Side-chain recognition between a minibinder and the Cro regulator

A protein surface that mixes hydrocarbon with charge sets a binder two tasks at once: to shield the nonpolar groups from water, and to leave each polar group either solvated or paired. The target here, the DNA-binding transcriptional regulator Cro from Burkholderiales, presented such a surface, with methionines, aliphatic side chains and a tryptophan lying among acidic residues. All structures and binding effects described here were computed, and none was measured.

Target sequence: MTIRKTEAIEMLGGSTREVAAALGVSYQAVDKWPDVLSDKVADRVLAAWTRRNVEGLPPPFAKSASQPQSGQEAVHG

Starting minibinder, 70 residues: SEEEDERIANILLALMRAYERVKRQIREAERAGAGSERLGELRAEKRSIAQEHAERLMERDRRRREAAAA

A model of the two together, with the target as the first chain:
């Protein structure tokens, strides 16, 4: 798995500060990253990206057992 | 296996890159005044990429749990 530092920064907000915040590490830790990220760091970047972009999306098929037209809590299991 | 785990990771990376590209295309199309049909196609593509990414991520998580249990 190969991801570059510049690519990771772009995907997580465009600055080392935003990347550091997304990963819960210091700015200096991000600044010290090599040009090509290790698998461990790349995995952390993928997880942070997923939390930001994919986990915030509705599930494609799992949640539409019914669609309320008026009130939103017509059925709650 | 390590080879399949690496393949899934590469697929997740490619999907992440594609998702970010489509997000940029949507912003460009909106600025250009593209019609609702074109924007709808791009948004549907973005949703499809997110769905496949989630499916592949669940597969990687399942494989990692199996490897840890072995």
């Amino acid at each position: 798995m190969t991801i570059r530092k510049t690519e990771a920064i772009e995907m997580l907000g465009g600055s080392t500060r935003e990347v550091a915040a997304a990963l819960g590490v210091s700015y200096q830790a991000v600044d010290k990253w090599p040009d090509v990220l290790s698998d461990k760091v790349a995995d952390r970047v993928l997880a942070a990206w997923t939390r930001r972009n994919v986990e915030g999306l509705p599930p494609p098929f799992a949640k539409s057992a019914s669609q309320p037209q008026s009130g939103q809590e017509a059925v709650h299991g | 296996s390590e080879e399949e785990d690496e393949r899934i990771a590469n697929i997740l990376l490619a999907l992440m890159r594609a998702y970010e590209r489509v997000k940029r295309q949507i912003r460009e199309a909106e600025r250009a005044g593209a019609g609702s049909e074109r924007l709808g196609e791009l948004r549907a593509e973005k949703r499809s990429i997110a769905q496949e990414h989630a499916e592949r991520l669940m597969e990687r998580d399942r494989r990692r749990r199996e490897a840890a249990a072995a």

The binder met the target with two helices. Each round applied one or two substitutions to the baseline, meaning the best design up to that point, and the variant was ranked against it.

1. Under the substitution of Arg17 to Thr, the interface was predicted to become weaker. Arg17, on the binder's first helix, had formed a salt bridge with target Glu7 and rested against target Met11. The variant could not be placed on the target with confidence, but a short, neutral threonine presumably lacked both the reach and the charge for that pairing. Arginine was kept.

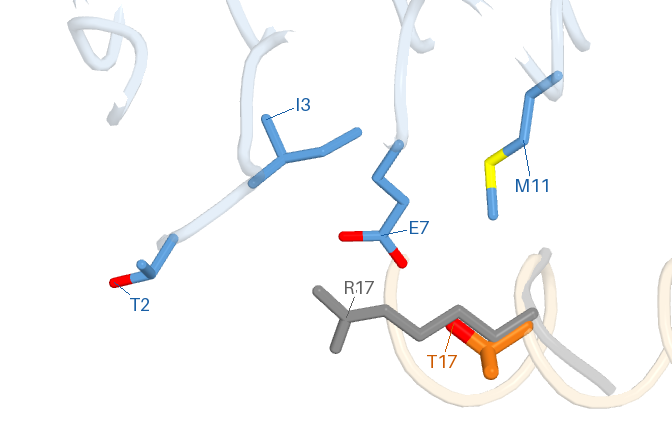
Arg17 to Thr, overlaid on the earlier design's pose, with the old side chain in gray, the new one in orange, and target Thr2, Ile3, Glu7 and Met11 in blue. Dashes in these pictures mark polar contacts in a single prediction; the description keeps to bonds found in a majority of the models.

2. Binding after the change of Tyr19 to Phe was predicted to be about the same. Either ring lay against target Trp49 and Asn53 from the first helix, which suggested that the tyrosine hydroxyl added little. Binder Arg17 also lost its contact with target Met11, at no evident cost. The baseline stood.

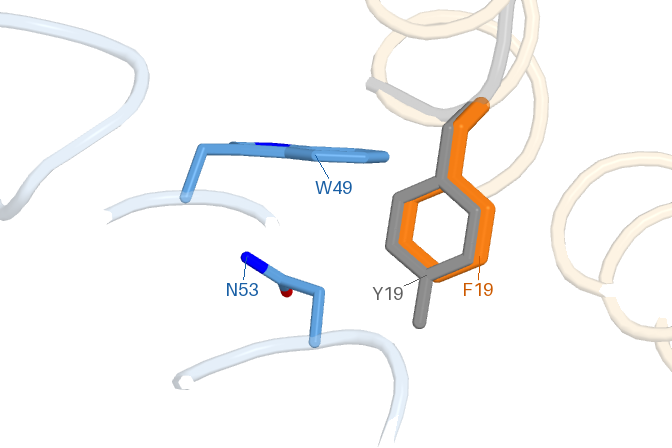
Tyr19 to Phe beside target Trp49 and Asn53, with the old binder overlaid on the new pose.

3. Bearing the substitution of Leu13 to Glu, the binder was expected to hold the target less strongly. Leu13, on the first helix, had covered Met1 and Ile3 in the target's N-terminal loop. No reliable arrangement emerged for the variant, which was set aside. The likely difficulty was the cost of stripping water from a carboxylate beside two nonpolar side chains.

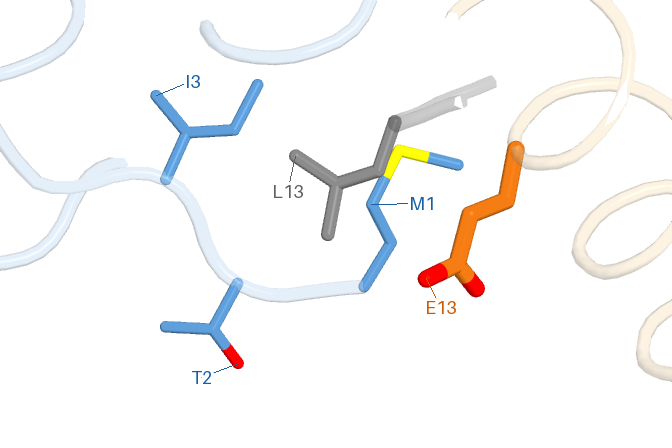
Leu13 to Glu, with target Met1, Thr2 and Ile3.

4. Once Gln51 was changed to Val, the modelled binder held the target about as before. Gln51, on the second helix, had no persistent partner on the target, and valine only grazed target Phe61. The position seemed too peripheral for a small hydrophobic group to bury much surface, and glutamine remained.

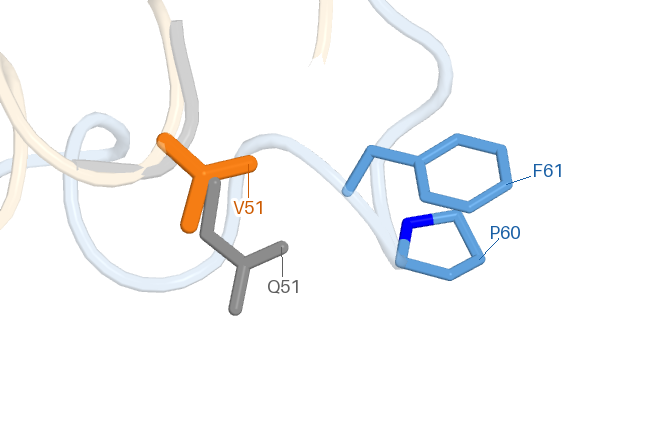
Gln51 to Val, with target Pro60 and Phe61.

5. For Glu20 to Ser together with Gln51 to Arg, the predicted outcome was a loss of affinity. Glu20, on the first helix, had lain against target Met11 and Trp49 and formed a hydrogen bond with the latter, whereas Gln51 had made no lasting contact. That made the shortening at position 20 the likelier cause, although the substitutions were not separated and the variant's placement was uncertain. Neither was kept.

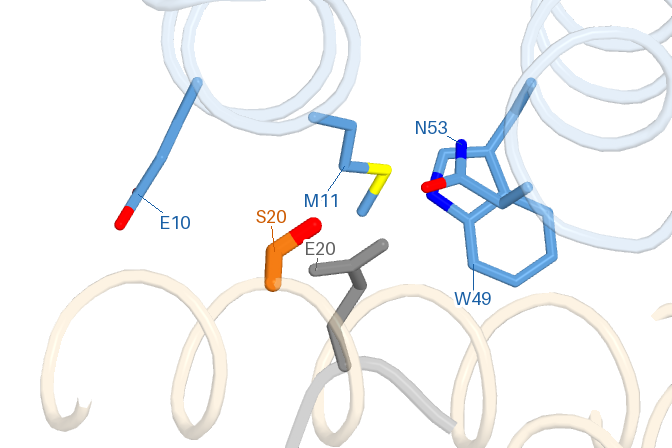
Glu20 to Ser, with target Glu10, Met11, Trp49 and Asn53.

6. Under the substitution of His53 to Phe, the computed interface became stronger. From the second helix, histidine had touched target Trp49 and Thr50; phenylalanine kept both and reached target Leu46 and Val54 as well. A slightly larger ring, with no nitrogens needing polar partners, appeared to suit this largely nonpolar patch. Although binder Arg17 lost touch with target Met11, the variant became the baseline.

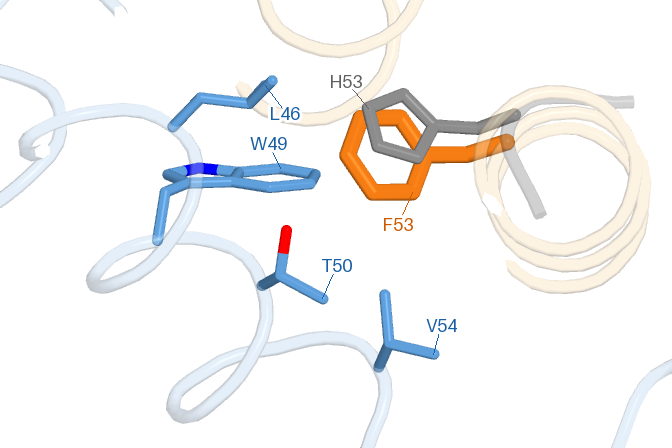
His53 to Phe, with target Leu46, Trp49, Thr50 and Val54.

7. Binding after the change of Glu20 to Phe was predicted to be greatly reduced. In the baseline, the glutamate touched target Met11 and accepted a hydrogen bond from target Trp49. A phenyl ring offered no comparable acceptor for the indole NH and may also have been too bulky, though there was no dependable model of the complex to show this. Glutamate stayed.

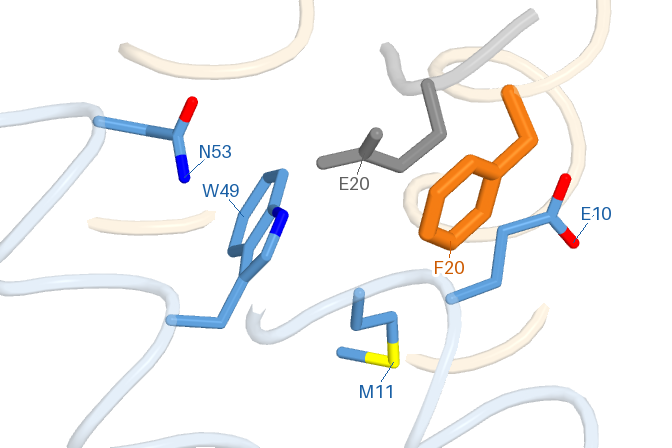
Glu20 to Phe, with target Glu10, Met11, Trp49 and Asn53.

8. Bearing both Arg17 to Gly and Ala50 to Val, the binder was expected to bind far less strongly. Arg17 had been paired with target Glu7, while Ala50, on the second helix, had no regular target contact. Glycine removed the charge and may have destabilized the first helix, but a penalty from the valine could not be excluded. The variant found no well-defined position on the target and was dropped.

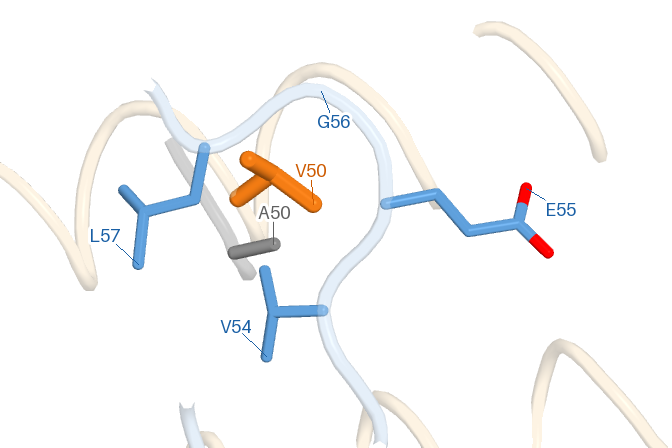
Ala50 to Val, with target Val54, Glu55, Gly56 and Leu57.

9. Once Leu13 was changed to Val and Tyr19 to His, the binder was predicted to bind more tightly. Each new residue kept its predecessor's partners: target Met1 and Ile3 for Val13, and target Trp49 and Asn53 for His19. The added contacts lay elsewhere, as binder Met16, Leu57 and Met58 met target Ile3, Phe61 and Pro58, respectively. Somewhat smaller side chains may have let both helices settle more closely, but neither substitution could be credited alone. Both entered the baseline.

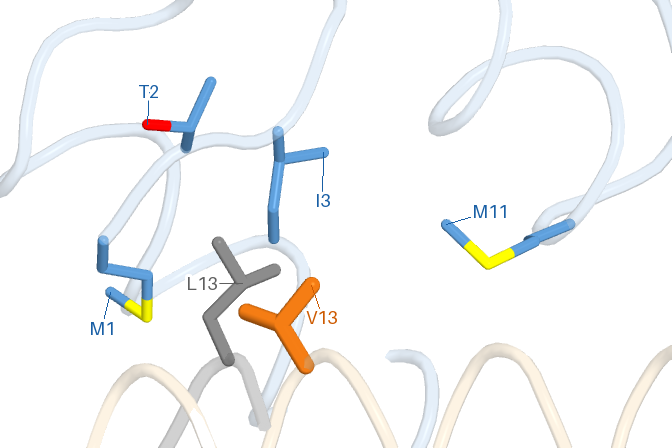
Leu13 to Val, with target Met1, Thr2, Ile3 and Met11.

10. For Met16 to Tyr combined with Leu57 to His, the prediction was a large loss of affinity. Met16, on the first helix, had nestled among target Ile3, Met11, Leu46 and Trp49, and binder Leu57, on the second, had touched target Thr50 and Phe61. Both substitutions put a rigid, more polar ring in place of an adaptable nonpolar chain, so either could have spoiled the fit. The bound geometry was left uncertain, and the baseline was retained.

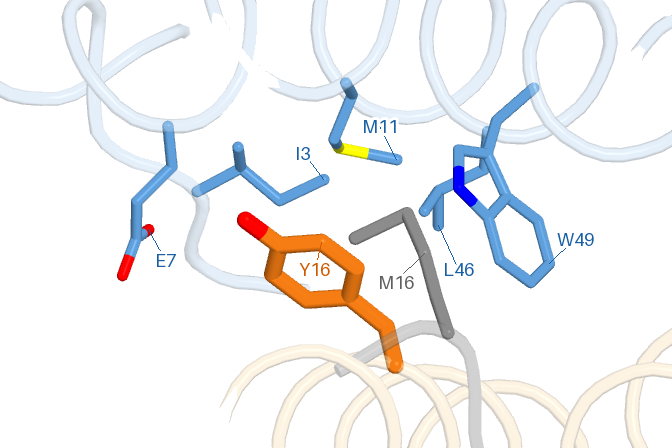
Met16 to Tyr, with target Ile3, Glu7, Met11, Leu46 and Trp49.

11. Under the reversion of Phe53 to His, the modelled interface became much weaker. Histidine still met target Trp49 and Thr50 but gave up target Leu46 and Val54, and binder Leu57 parted from target Phe61. This mirrored round 6 in a different sequence background, supporting the inference that the patch favored fuller nonpolar coverage. Phe53 was kept.

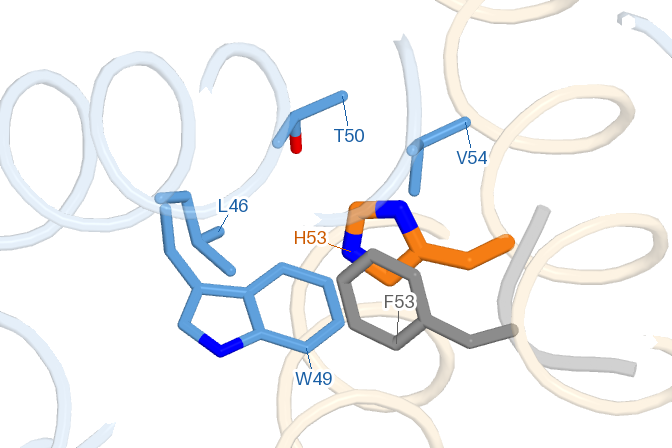
Phe53 to His, with target Leu46, Trp49, Thr50 and Val54.

12. Binding after the change of Ala9 to Ser was predicted to be greatly improved. This first-helix residue lay against target Met1 both before and after, so the contacts did not explain the result. Serine adds a hydroxyl with little extra bulk, which might have suited the exposed backbone at the target's N-terminus, but no hydrogen bond from it to the target was identified. Ser9 joined the baseline.

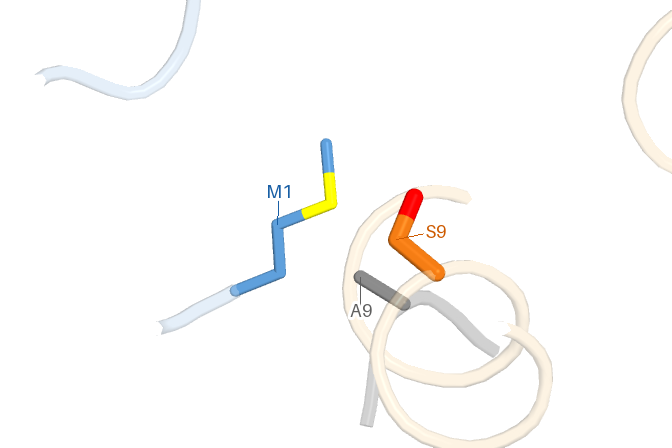
Ala9 to Ser, with target Met1.

13. Bearing the substitution of Ser9 to Tyr, the binder was computed to bind far less strongly. Serine had sat against target Met1, whereas tyrosine merely brushed target Met1, Ile3, Ala42, Asp43 and Leu46, and binder Asn10 came to rest on that methionine. The large ring apparently could not settle into the available space, trading a close contact for scattered marginal ones. Serine remained.

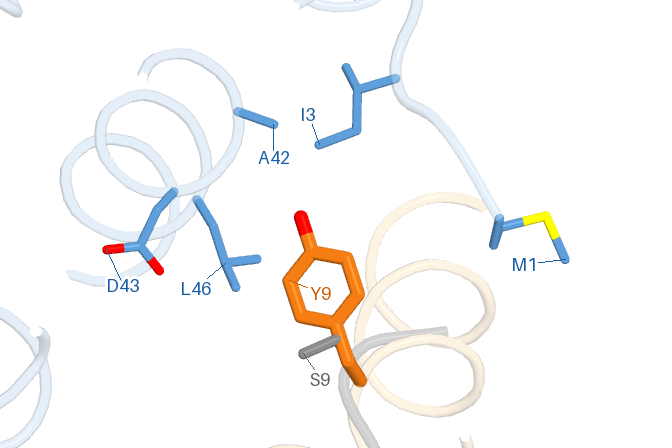
Ser9 to Tyr, with target Met1, Ile3, Ala42, Asp43 and Leu46.

14. Once Arg24 was changed to Met, the binder was expected to bind much as before. This first-helix arginine had formed a salt bridge with target Glu10 in the starting design, but in the current baseline it scarcely reached that residue. Methionine made no sustained contact with the target. So loose a charge pair probably contributed little, and the baseline was left as it was.

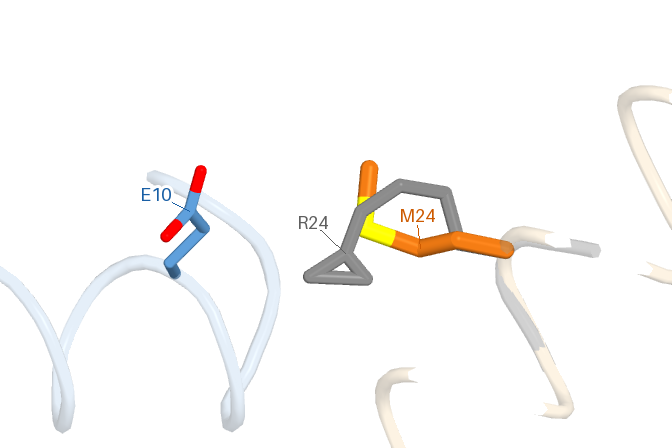
Arg24 to Met, with target Glu10.

15. For Ser9 to Val, the computed outcome was a large loss of affinity. Valine touched target Ile3 as well as Met1, but the binder shifted. Binder Glu6 and Arg17 lost their hydrogen bonds to the backbone of target Met1 and Thr2, respectively. Glu6 also moved away from the like charge of target Asp39, a relief that evidently did not compensate. The branched side chain seemed to displace the helix from the loop, and it was not kept.

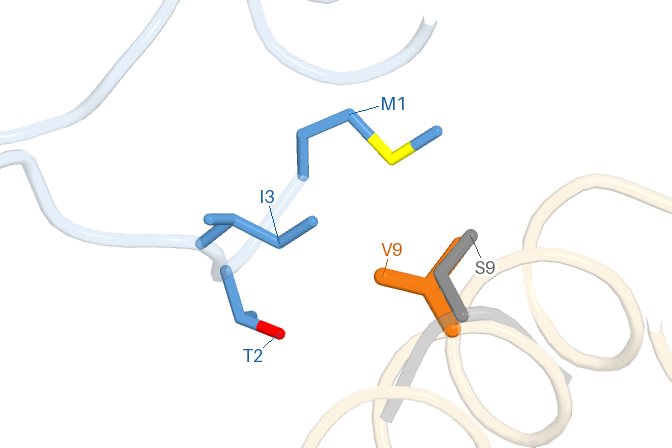
Ser9 to Val beside target Met1, Thr2 and Ile3, with the old binder overlaid on the new pose.

16. Under the substitution of Leu12 to Tyr, the interface was predicted to become much weaker. Leu12, on the first helix, had rested on target Leu46; tyrosine reached target Met1 too, and the binder moved. Binder Val13 gained a contact with target Glu7, while binder Met16 touched target Glu10 and Arg17 formed a salt bridge with it. However, binder Ser9 left target Met1, and Glu6, though now clear of target Asp39, lost its hydrogen bond to the Met1 backbone. As in round 15, added bulk appeared to upset the fit at the target's N-terminus. Leucine stayed.

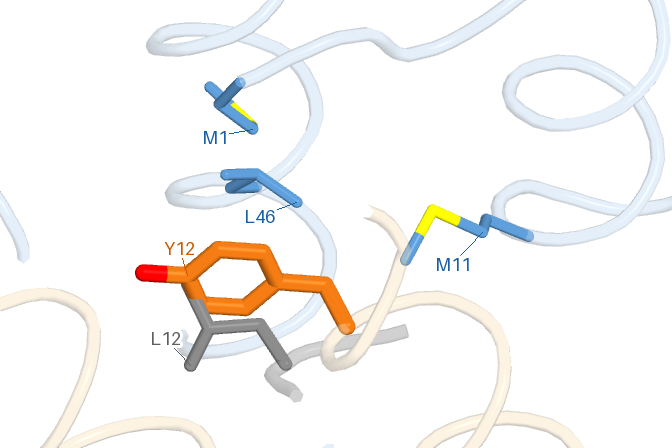
Leu12 to Tyr beside target Met1, Met11 and Leu46, with the old binder overlaid on the new pose.

17. Binding after the change of Glu20 to Asp was predicted to be reduced. Aspartate still touched target Met11, but lost both the packing and the hydrogen bond with target Trp49. Because the charge was conserved and the chain was only one methylene shorter, the result pointed to reach as a requirement at this position. Glutamate was retained.

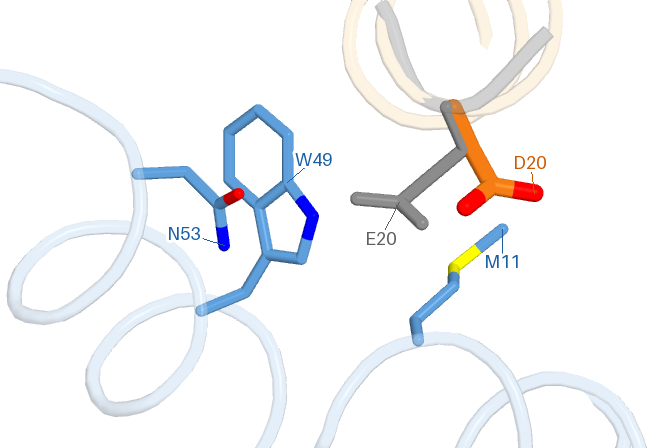
Glu20 to Asp, with target Met11, Trp49 and Asn53.

18. Bearing both His19 to Gly and Ala54 to Leu, the binder was expected to bind less strongly. His19 had lain against target Trp49 and Asn53, whereas glycine only skimmed the tryptophan. On the second helix, Ala54 had made glancing contact with target Val54 and Leu57; leucine sat more firmly on Val54, and the binder's own Leu57 gained contact with target Thr50. Losing the ring, and placing glycine in a helix, plausibly outweighed this packing, although the two substitutions were not tested apart. Neither was carried forward.

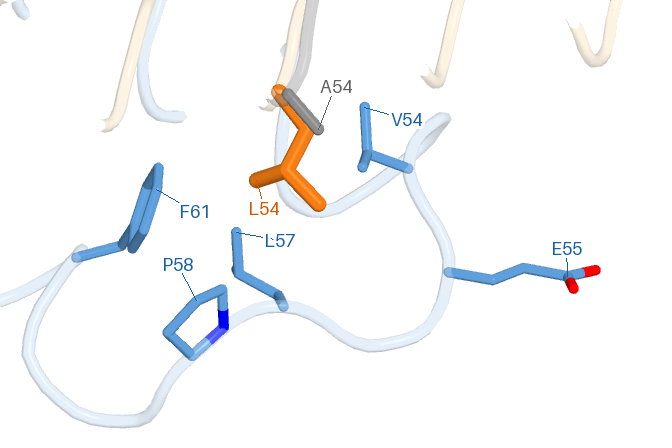
Ala54 to Leu, with target Val54, Glu55, Leu57, Pro58 and Phe61.

The best design of the series was the baseline from round 12, whose predicted binding ranked far above that of the start. It carried Ala9 to Ser, Leu13 to Val, Tyr19 to His and His53 to Phe, and its interface was modelled with confidence.

Final sequence: SEEEDERISNILVALMRAHERVKRQIREAERAGAGSERLGELRAEKRSIAQEFAERLMERDRRRREAAAA

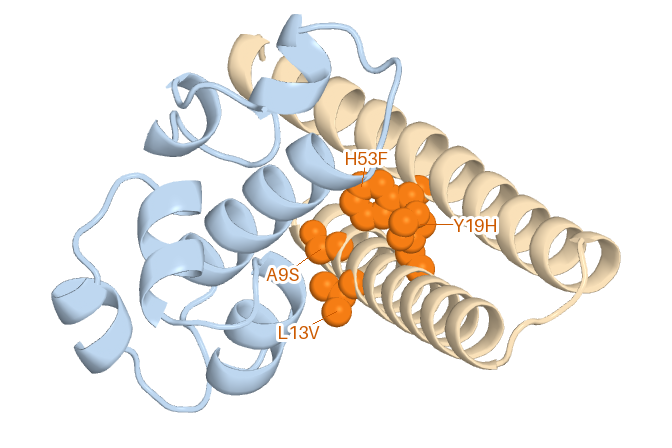
The whole final complex, with the target in pale blue, the binder in pale orange and the side chains that differ from the start as orange spheres.

The predictions favored a nonpolar center laid over target Ile3, Met11, Leu46 and Trp49. The binder supplied it through Leu12, Val13, the flexible Met16 and Phe53, the last clearly preferred to histidine. At binder position 19, tyrosine, phenylalanine and histidine all provided a ring against target Trp49 and Asn53. Beside target Met1, position 9 called for a small side chain, with serine well ahead of alanine.

Around that center, the predictions favored polar side chains long enough to reach their partners: glutamate at binder position 20 for target Trp49, and arginine at 17 for target Glu7 and the Thr2 backbone. The final model also joined binder Glu6 to the target Met1 backbone, Lys23 to target Asn53, and Arg60 and Arg64 to target Asp43, with binder Met58 and Asp61 against target Phe61, though none of these was varied. Single substitutions at binder positions 24 and 51 made little difference. The changes to avoid, by these predictions, were branching or bulk at position 9, a large ring at 12, a carboxylate at 13, a short neutral residue at 17, and a shorter or aromatic one at 20. Glycine in the first helix and polar rings at 16 and 57 were also disfavored, but only on the evidence of paired substitutions.